# Side-chain changes in a minibinder against a Deinococcus macro domain protein

The target is a macro domain-containing protein from Deinococcus.

Target sequence: MGGTPTGSAVITPAFELSSQGVEHIIHAVGPIWRGGESGEAELLAGAYRASLQLATRASCASVSFPAISTGVYGYPLGPACEVALKTIAAYLDEVPELEVRLVLYDRGSFNTAQRLREQLGL

Starting binder sequence: MRYEISKKDDKFILIEKDGDKRKKSIFDSYDEVSEYIDKNSGEVEKLEEVFSKNSDIIGIGEAK

The predicted pose of the binder on its target:
């Protein structure tokens, strides 16, 4: 997916993953963390929103995300979770029929996200 | 073992599923849910935050 801008996404068929019940794959492009003053939050929100819009246009009933940009790209987990939570919640106000899942790979990350969700009223 | 966390009426509801058995627990805060899971579950393999307007479920986990 060369040429896909940061803060954006593209969608493809699931190909090999169709046998596992996955209908589409969304290739989101999140920012590389550079300290938080280079528009990273807006770009990260853009990646989530673009992905959610693609899932909706493809008539998906549900979509799952990792914590975009928190791996090698270096985005700190707390701030990244806050962007994800706010973006997803705002989107679901407009598209309430969509189910969204945020997949986390350890208890610490999951607890961080749950505590932020409680703090934000989401 | 699999568990589901729901939030309703300012309470956190934990459903634990172990084969055909289900156990329901109710807590006043997420910290209490987390503490309970730490004491009663093995390593957790998969953790999902769930966002749905059609369900009270807010989290799903699976433990060995």
């Amino acid at each position: 997916m060369g040429g896909t801008p940061t803060g954006s996404a593209v969608i493809t068929p699931a190909f090999e993953l169709s046998s596992q019940g996955v209908e589409h794959i969304i290739h989101a492009v999140g920012p590389i963390w550079r300290g938080g003053e280079s528009g990273e939050a807006e770009l990260l929100a853009g990646a989530y929103r673009a992905s959610l819009q693609l899932a909706t246009r493809a008539s998906c009933a549900s979509v799952s995300f990792p914590a975009i940009s928190t791996g090698v790209y270096g985005y700190p987990l707390g701030p990244a979770c806050e962007v994800a939570l706010k973006t997803i919640a705002a989107y679901l106000d407009e598209v309430p029929e969509l189910e969204v899942r945020l997949v986390l790979y350890d208890r610490g990350s999951f607890n961080t996200a749950q505590r932020l969700r409680e703090q934000l009223g989401l | 073992m699999r568990y589901e966390i729901s939030k309703k009426d300012d309470k956190f509801i934990l459903i634990e599923k172990d084969g055909d058995k289900r156990k329901k627990s109710i807590f006043d805060s997420y910290d209490e849910v987390s503490e309970y899971i730490d004491k009663n579950s093995g390593e957790v393999e998969k953790l999902e935050e769930v966002f749905s307007k059609n369900s009270d479920i807010i989290g799903i986990g699976e433990a060995k």

All structures here are computed, so every effect on binding is a prediction rather than a measurement.

## Along binder strand 4

The first mutant carries Lys46Arg, in binder strand 4, where the lysine makes no lasting contact with the target. Computed binding goes up, and this becomes the working design. Arg46 packs against target Val103, probably because its longer side chain and flat guanidinium group reach a surface that lysine does not settle on.

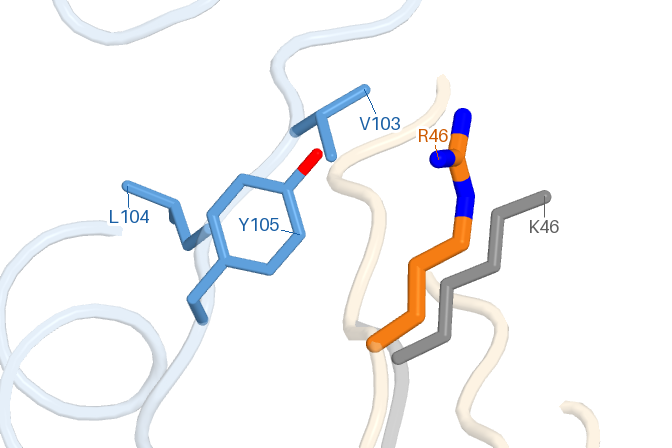
Lys46Arg near target Val103, Leu104 and Tyr105, with the old side chain gray, the new one orange and target residues blue. Dashes in these pictures mark polar contacts in a single prediction; the discussion ignores those that don't recur across predictions.

Glu48Ile replaces a binder glutamate that forms a salt bridge with target Arg101. The predicted effect is negative, and Glu48 stays. Isoleucine packs on Arg101 and Val103, but this nonpolar contact apparently does not make up for the charge pair.

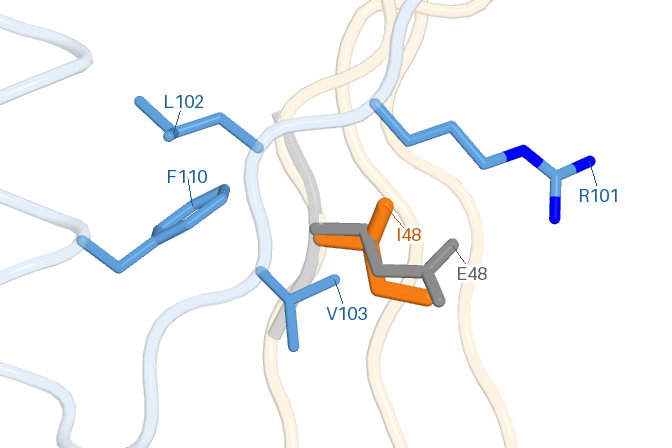
Glu48Ile with target Arg101, Leu102, Val103 and Phe110.

Binder Val50 packs on target Glu99 and hydrogen-bonds through its backbone to Arg117. Changing it to serine, Val50Ser, gives a large predicted loss and is not kept. The mutant has no reliable modeled pose, so its contacts are unknown. Serine offers less packing surface and favors strands less than valine does, which may loosen this segment.

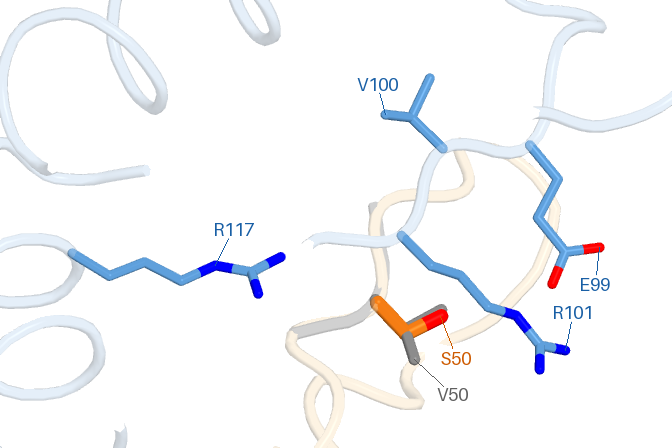
Val50Ser with target Glu99, Val100, Arg101 and Arg117.

## The end of strand 4 and the segment beyond

The next mutant combines Lys53Pro and Gly59Ile. Binder Lys53, in a loop, packs on target Leu92 and Pro96 and forms a salt bridge with Asp93, while Gly59, in strand 5, only grazes target Phe110 and Gln114. Computed binding falls sharply, and both changes are dropped. No dependable pose emerges. Proline removes the charge and restricts the backbone, and isoleucine adds bulk where room may be scarce, so either could be responsible.

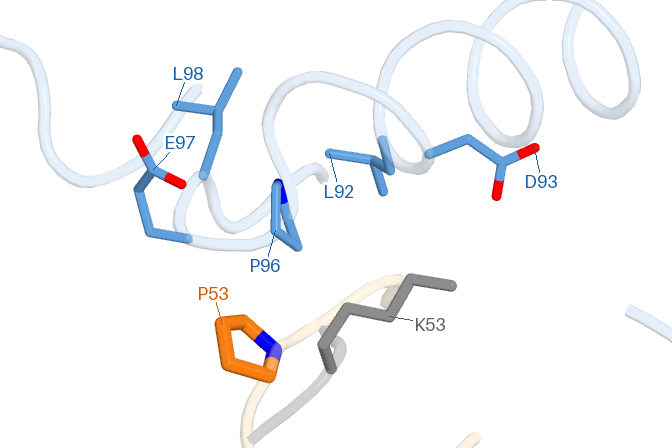
Lys53Pro with target Leu92, Asp93, Pro96, Glu97 and Leu98.

Phe51Glu alters a strand 4 residue that packs on target Leu85, Ile88, Val100 and Arg117 and pairs its backbone with Val100. The change is expected to hurt badly and is set aside. The binder cannot be placed with confidence, plausibly because a carboxylate is costly to bury in this largely nonpolar patch.

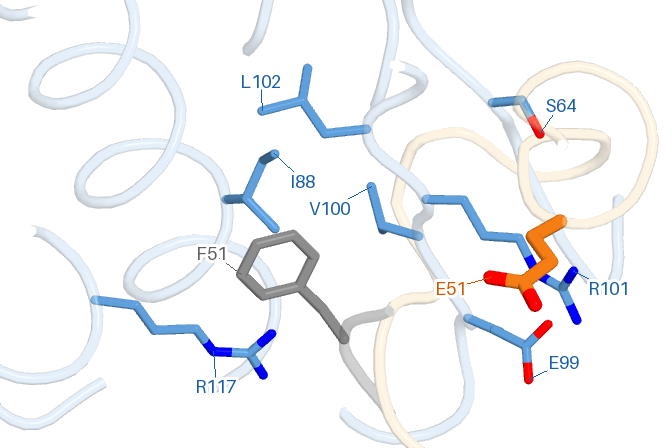
Phe51Glu overlaid on the working design's pose, with target Ile88, Val100, Leu102 and Arg117.

Phe51Ala exchanges the same ring, which lies against target Leu85 and Ile88, for a methyl group. The result is a large predicted loss, so Phe51 remains. Again the pose is uncertain. Alanine is nonpolar but probably too small to cover the patch.

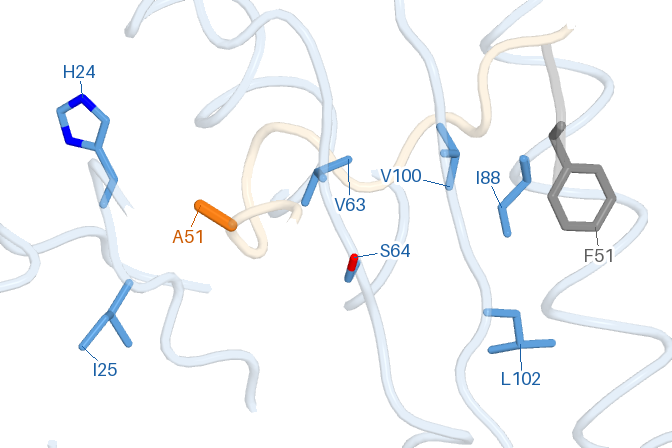
Phe51Ala overlaid on the working design's pose, with target Ile88, Val100 and Leu102.

Phe51Gln puts a neutral amide in place of the ring at that patch. The predicted effect is strongly negative, and the working design is unchanged. This mutant also lacks a trustworthy pose. Together, these substitutions suggest that the site needs both bulk and hydrophobic character.

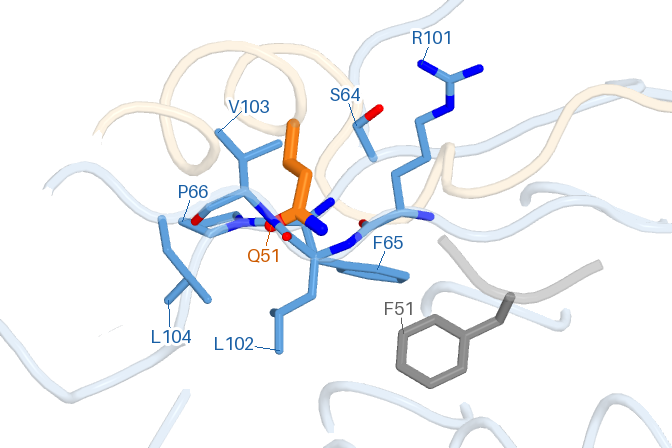
Phe51Gln overlaid on the working design's pose, with target Arg101, Leu102, Val103 and Leu104.

## The target helix and the neighboring strand

Lys7Ser, in binder strand 1, replaces a lysine that forms a salt bridge with Glu118 on the target helix. Computed binding goes down, and Lys7 is retained. Serine makes no stable target contact, presumably lacking both the reach and the charge to engage the glutamate.

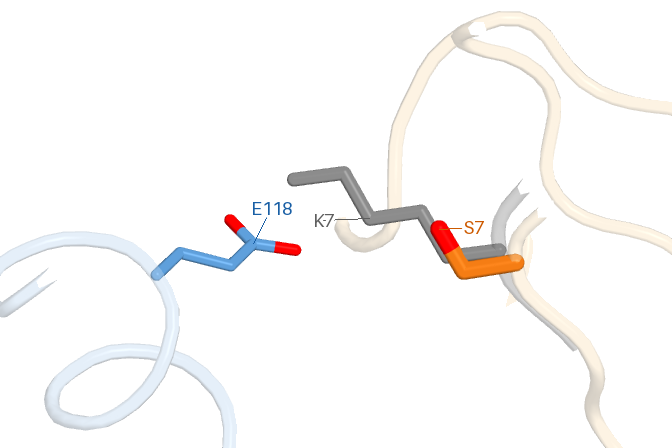
Lys7Ser with target Glu118.

Tyr30Phe and Glu48Asp are made together. Tyr30, in binder helix 1, packs on target Phe110, Asn111 and Gln114 and hydrogen-bonds to Asn111, while Glu48 pairs with target Arg101. The mutant shows a large predicted loss and is not carried forward.

Phe30 keeps the packing but loses the hydrogen bond. Asp48 keeps the salt bridge and packs on Arg101 and Val103. The pose shifts, however, and binder Glu49 and the Ile58 backbone lose hydrogen bonds to target Gln114. The missing hydroxyl, the shorter acid or both may cause the shift.

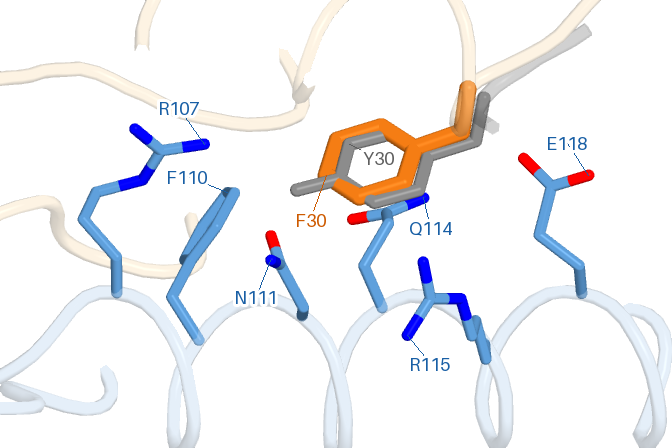
Tyr30Phe with target Phe110, Asn111 and Gln114.

Tyr30Glu, made alone, puts an acid where the ring meets target Phe110, Asn111 and Gln114. It is expected to hurt, and the tyrosine stays. Glu30 packs only on Gln114 and makes no hydrogen bond to Asn111. Binder Phe12 also loses its packing on target Glu118, and the backbones of binder Ser34 and Ile58 lose hydrogen bonds to Arg107 and Gln114, respectively. Tyrosine's ring and hydroxyl may together help seat the binder on this helix.

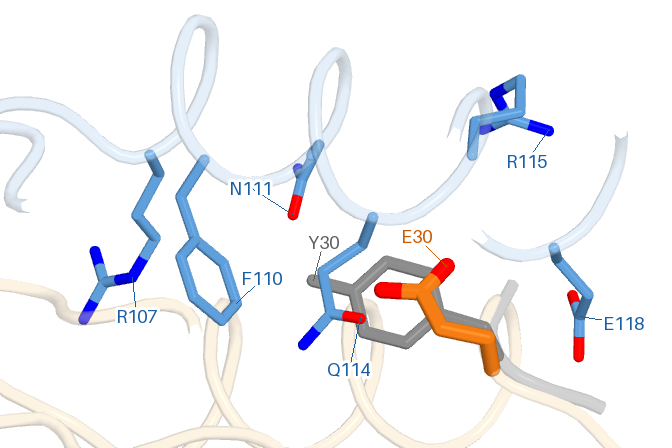
Tyr30Glu with target Phe110, Asn111, Gln114 and Arg115.

Glu48Trp swaps the salt-bridge partner of target Arg101 for a large aromatic residue. The outcome is a predicted loss, leaving Glu48 in place. Like isoleucine, tryptophan packs on Arg101 and Val103 without pairing the charge. An acid seems preferable here, although the mutant containing Asp48 shows that retaining the salt bridge is no guarantee.

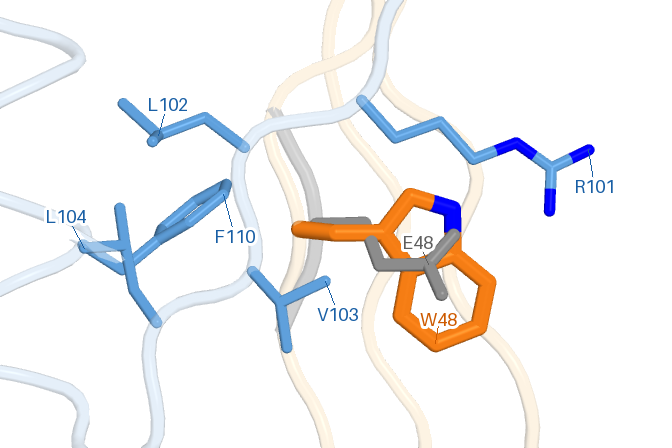
Glu48Trp with target Arg101, Val103 and Phe110.

## The surface around target Arg107 and Phe110

Gly61Gln adds a side chain in binder strand 5, where glycine has no persistent target contact. Computed binding goes up substantially, and the mutant becomes the working design. Gln61 hydrogen-bonds to target Arg107 and packs on Phe110.

Other contacts rearrange. Binder Ser41 gains a hydrogen bond to Arg107, while Ser34 and Ile37 lose their contacts with it. Binder Leu47 and Val50 gain packing on target Leu104 and Arg101, respectively. Glutamine probably suits the site because its amide can accept a hydrogen bond from arginine while the side chain rests against the aromatic ring.

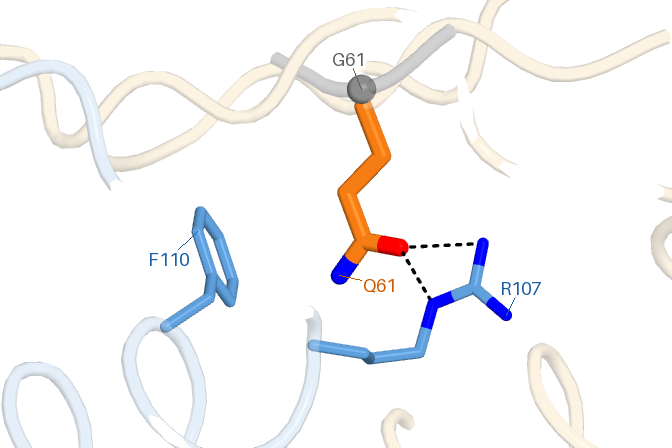
Gly61Gln with target Arg107 and Phe110.

Glu49Val and Phe51Leu come as a pair in strand 4. Binder Glu49 pairs its backbone with target Leu102, packs on Leu102, Phe110, Ala113 and Gln114, hydrogen-bonds to Gln114 and forms a salt bridge with Arg117. Phe51 covers the patch around target Leu85 and Ile88. The predicted effect is positive, and both changes enter the working design.

Both residues keep their backbone pairing. Val49 packs on Phe110 and Gln114, giving up the polar side-chain contacts, and Leu51 packs on Leu85 and Ile88. Binder Asn54 gains a hydrogen bond to the backbone of target Pro96, while Leu47 loses its packing on Leu104. These contacts do not readily explain the gain, and neither change can be credited alone. Valine may suit the strand and its nonpolar neighbors, while leucine preserves hydrophobic bulk.

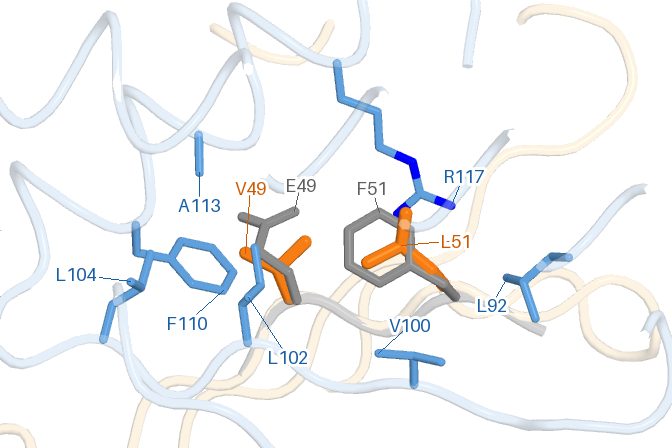
Glu49Val and Phe51Leu with target Val100, Leu102, Phe110, Ala113 and Arg117.

Gln61Arg replaces the binder amide that hydrogen-bonds to target Arg107 and packs on Phe110. Computed binding goes down, so Gln61 is kept. Arg61 packs on Arg107, bringing like charges together, and no longer makes either of glutamine's original interactions. Binder Val44 gains packing on Arg107, but Ser41 loses its hydrogen bond to it. Repulsion and the lost hydrogen bonds are likely causes.

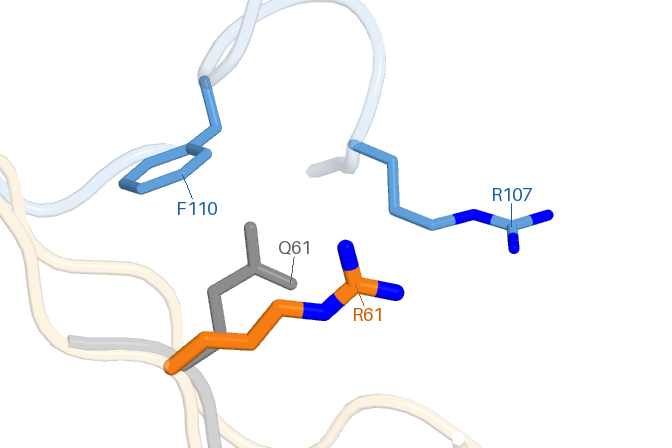
Gln61Arg with target Arg107 and Phe110.

## Binder strand 1 and helix 1

Ser6Ala changes a strand 1 residue with no sustained target contact. Predicted binding is essentially unchanged, and the working design keeps serine. Alanine does not engage the target either, consistent with a position outside the interface.

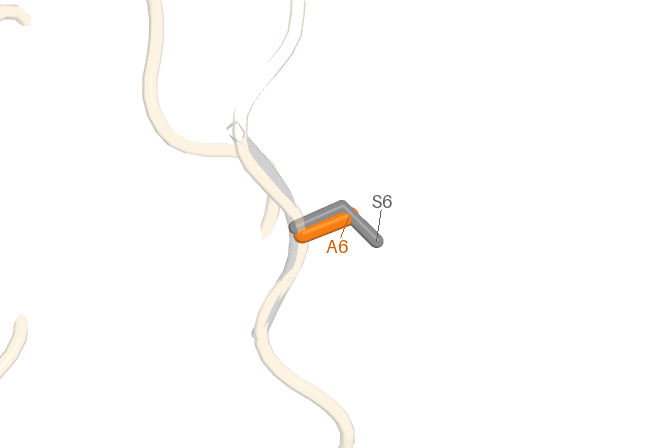
Ser6Ala, with no target residue near enough to be drawn.

Ser34Gln lengthens a helix 1 residue that hydrogen-bonds to target Asn111. The change is expected to hurt and is not adopted. Gln34 packs on Asn111 without the hydrogen bond. Binder Asp38 gains a salt bridge and Gly42 a backbone hydrogen bond with target Arg107, but binder Lys7 and Phe12 lose packing on Glu118. The longer side chain may tilt the binder away from that end of the target helix.

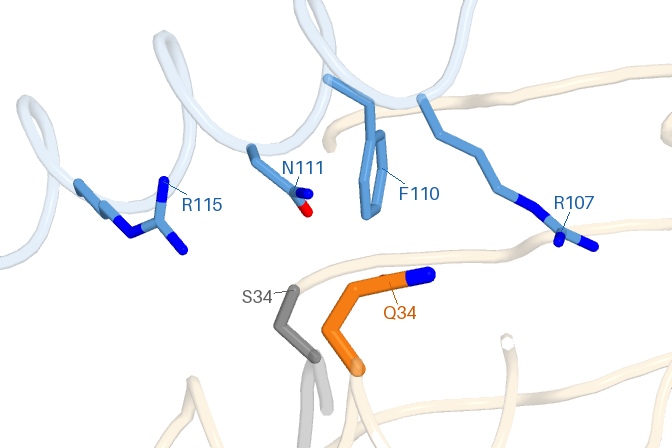
Ser34Gln with target Arg107, Phe110, Asn111 and Arg115.

## The resulting interface

The best design carries Lys46Arg, Glu49Val, Phe51Leu and Gly61Gln. It shows a large predicted gain over the starting binder, and its interface is modeled with confidence.

Final binder sequence: MRYEISKKDDKFILIEKDGDKRKKSIFDSYDEVSEYIDKNSGEVERLEVVLSKNSDIIGIQEAK

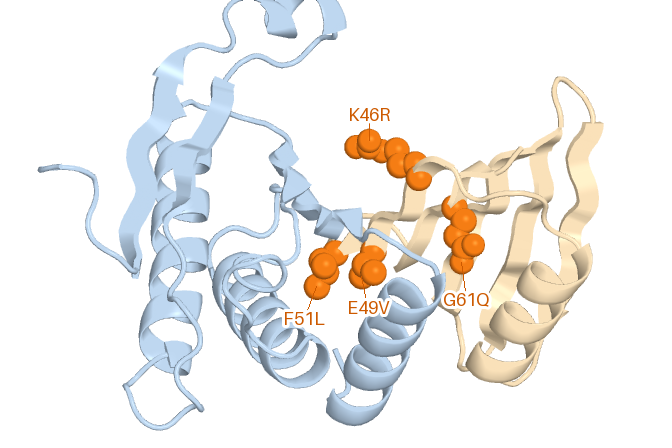
The final complex, with the target pale blue, the binder pale orange and side chains that differ from the start as orange spheres.

The predictions favor a binder strand that pairs with the target's, joining the backbones of binder residues 47, 49 and 51 to target Leu104, Leu102 and Val100. Along it, they favor arginine at 46 against Val103, glutamate at 48 opposite Arg101, and valine at 50. Position 51 appears to need a sizable hydrophobic side chain for Leu85 and Ile88, either phenylalanine or leucine, the latter tested only alongside Val49.

On the target helix, the predictions favor a neutral amide at binder position 61 for Arg107 and Phe110, tyrosine at 30 and a small hydroxyl at 34 for Asn111, and lysine at 7 for Glu118. The modeled interface also retains salt bridges from binder Asp31 and Lys53 to target Arg115 and Asp93, though neither is tested in isolation.

The computed results argue against small or polar residues at binder position 51, serine at 7 or 50, nonpolar replacements at 48, glutamate at 30, glutamine at 34 and a positive charge at 61. They also disfavor the combinations Lys53Pro with Gly59Ile and Tyr30Phe with Glu48Asp.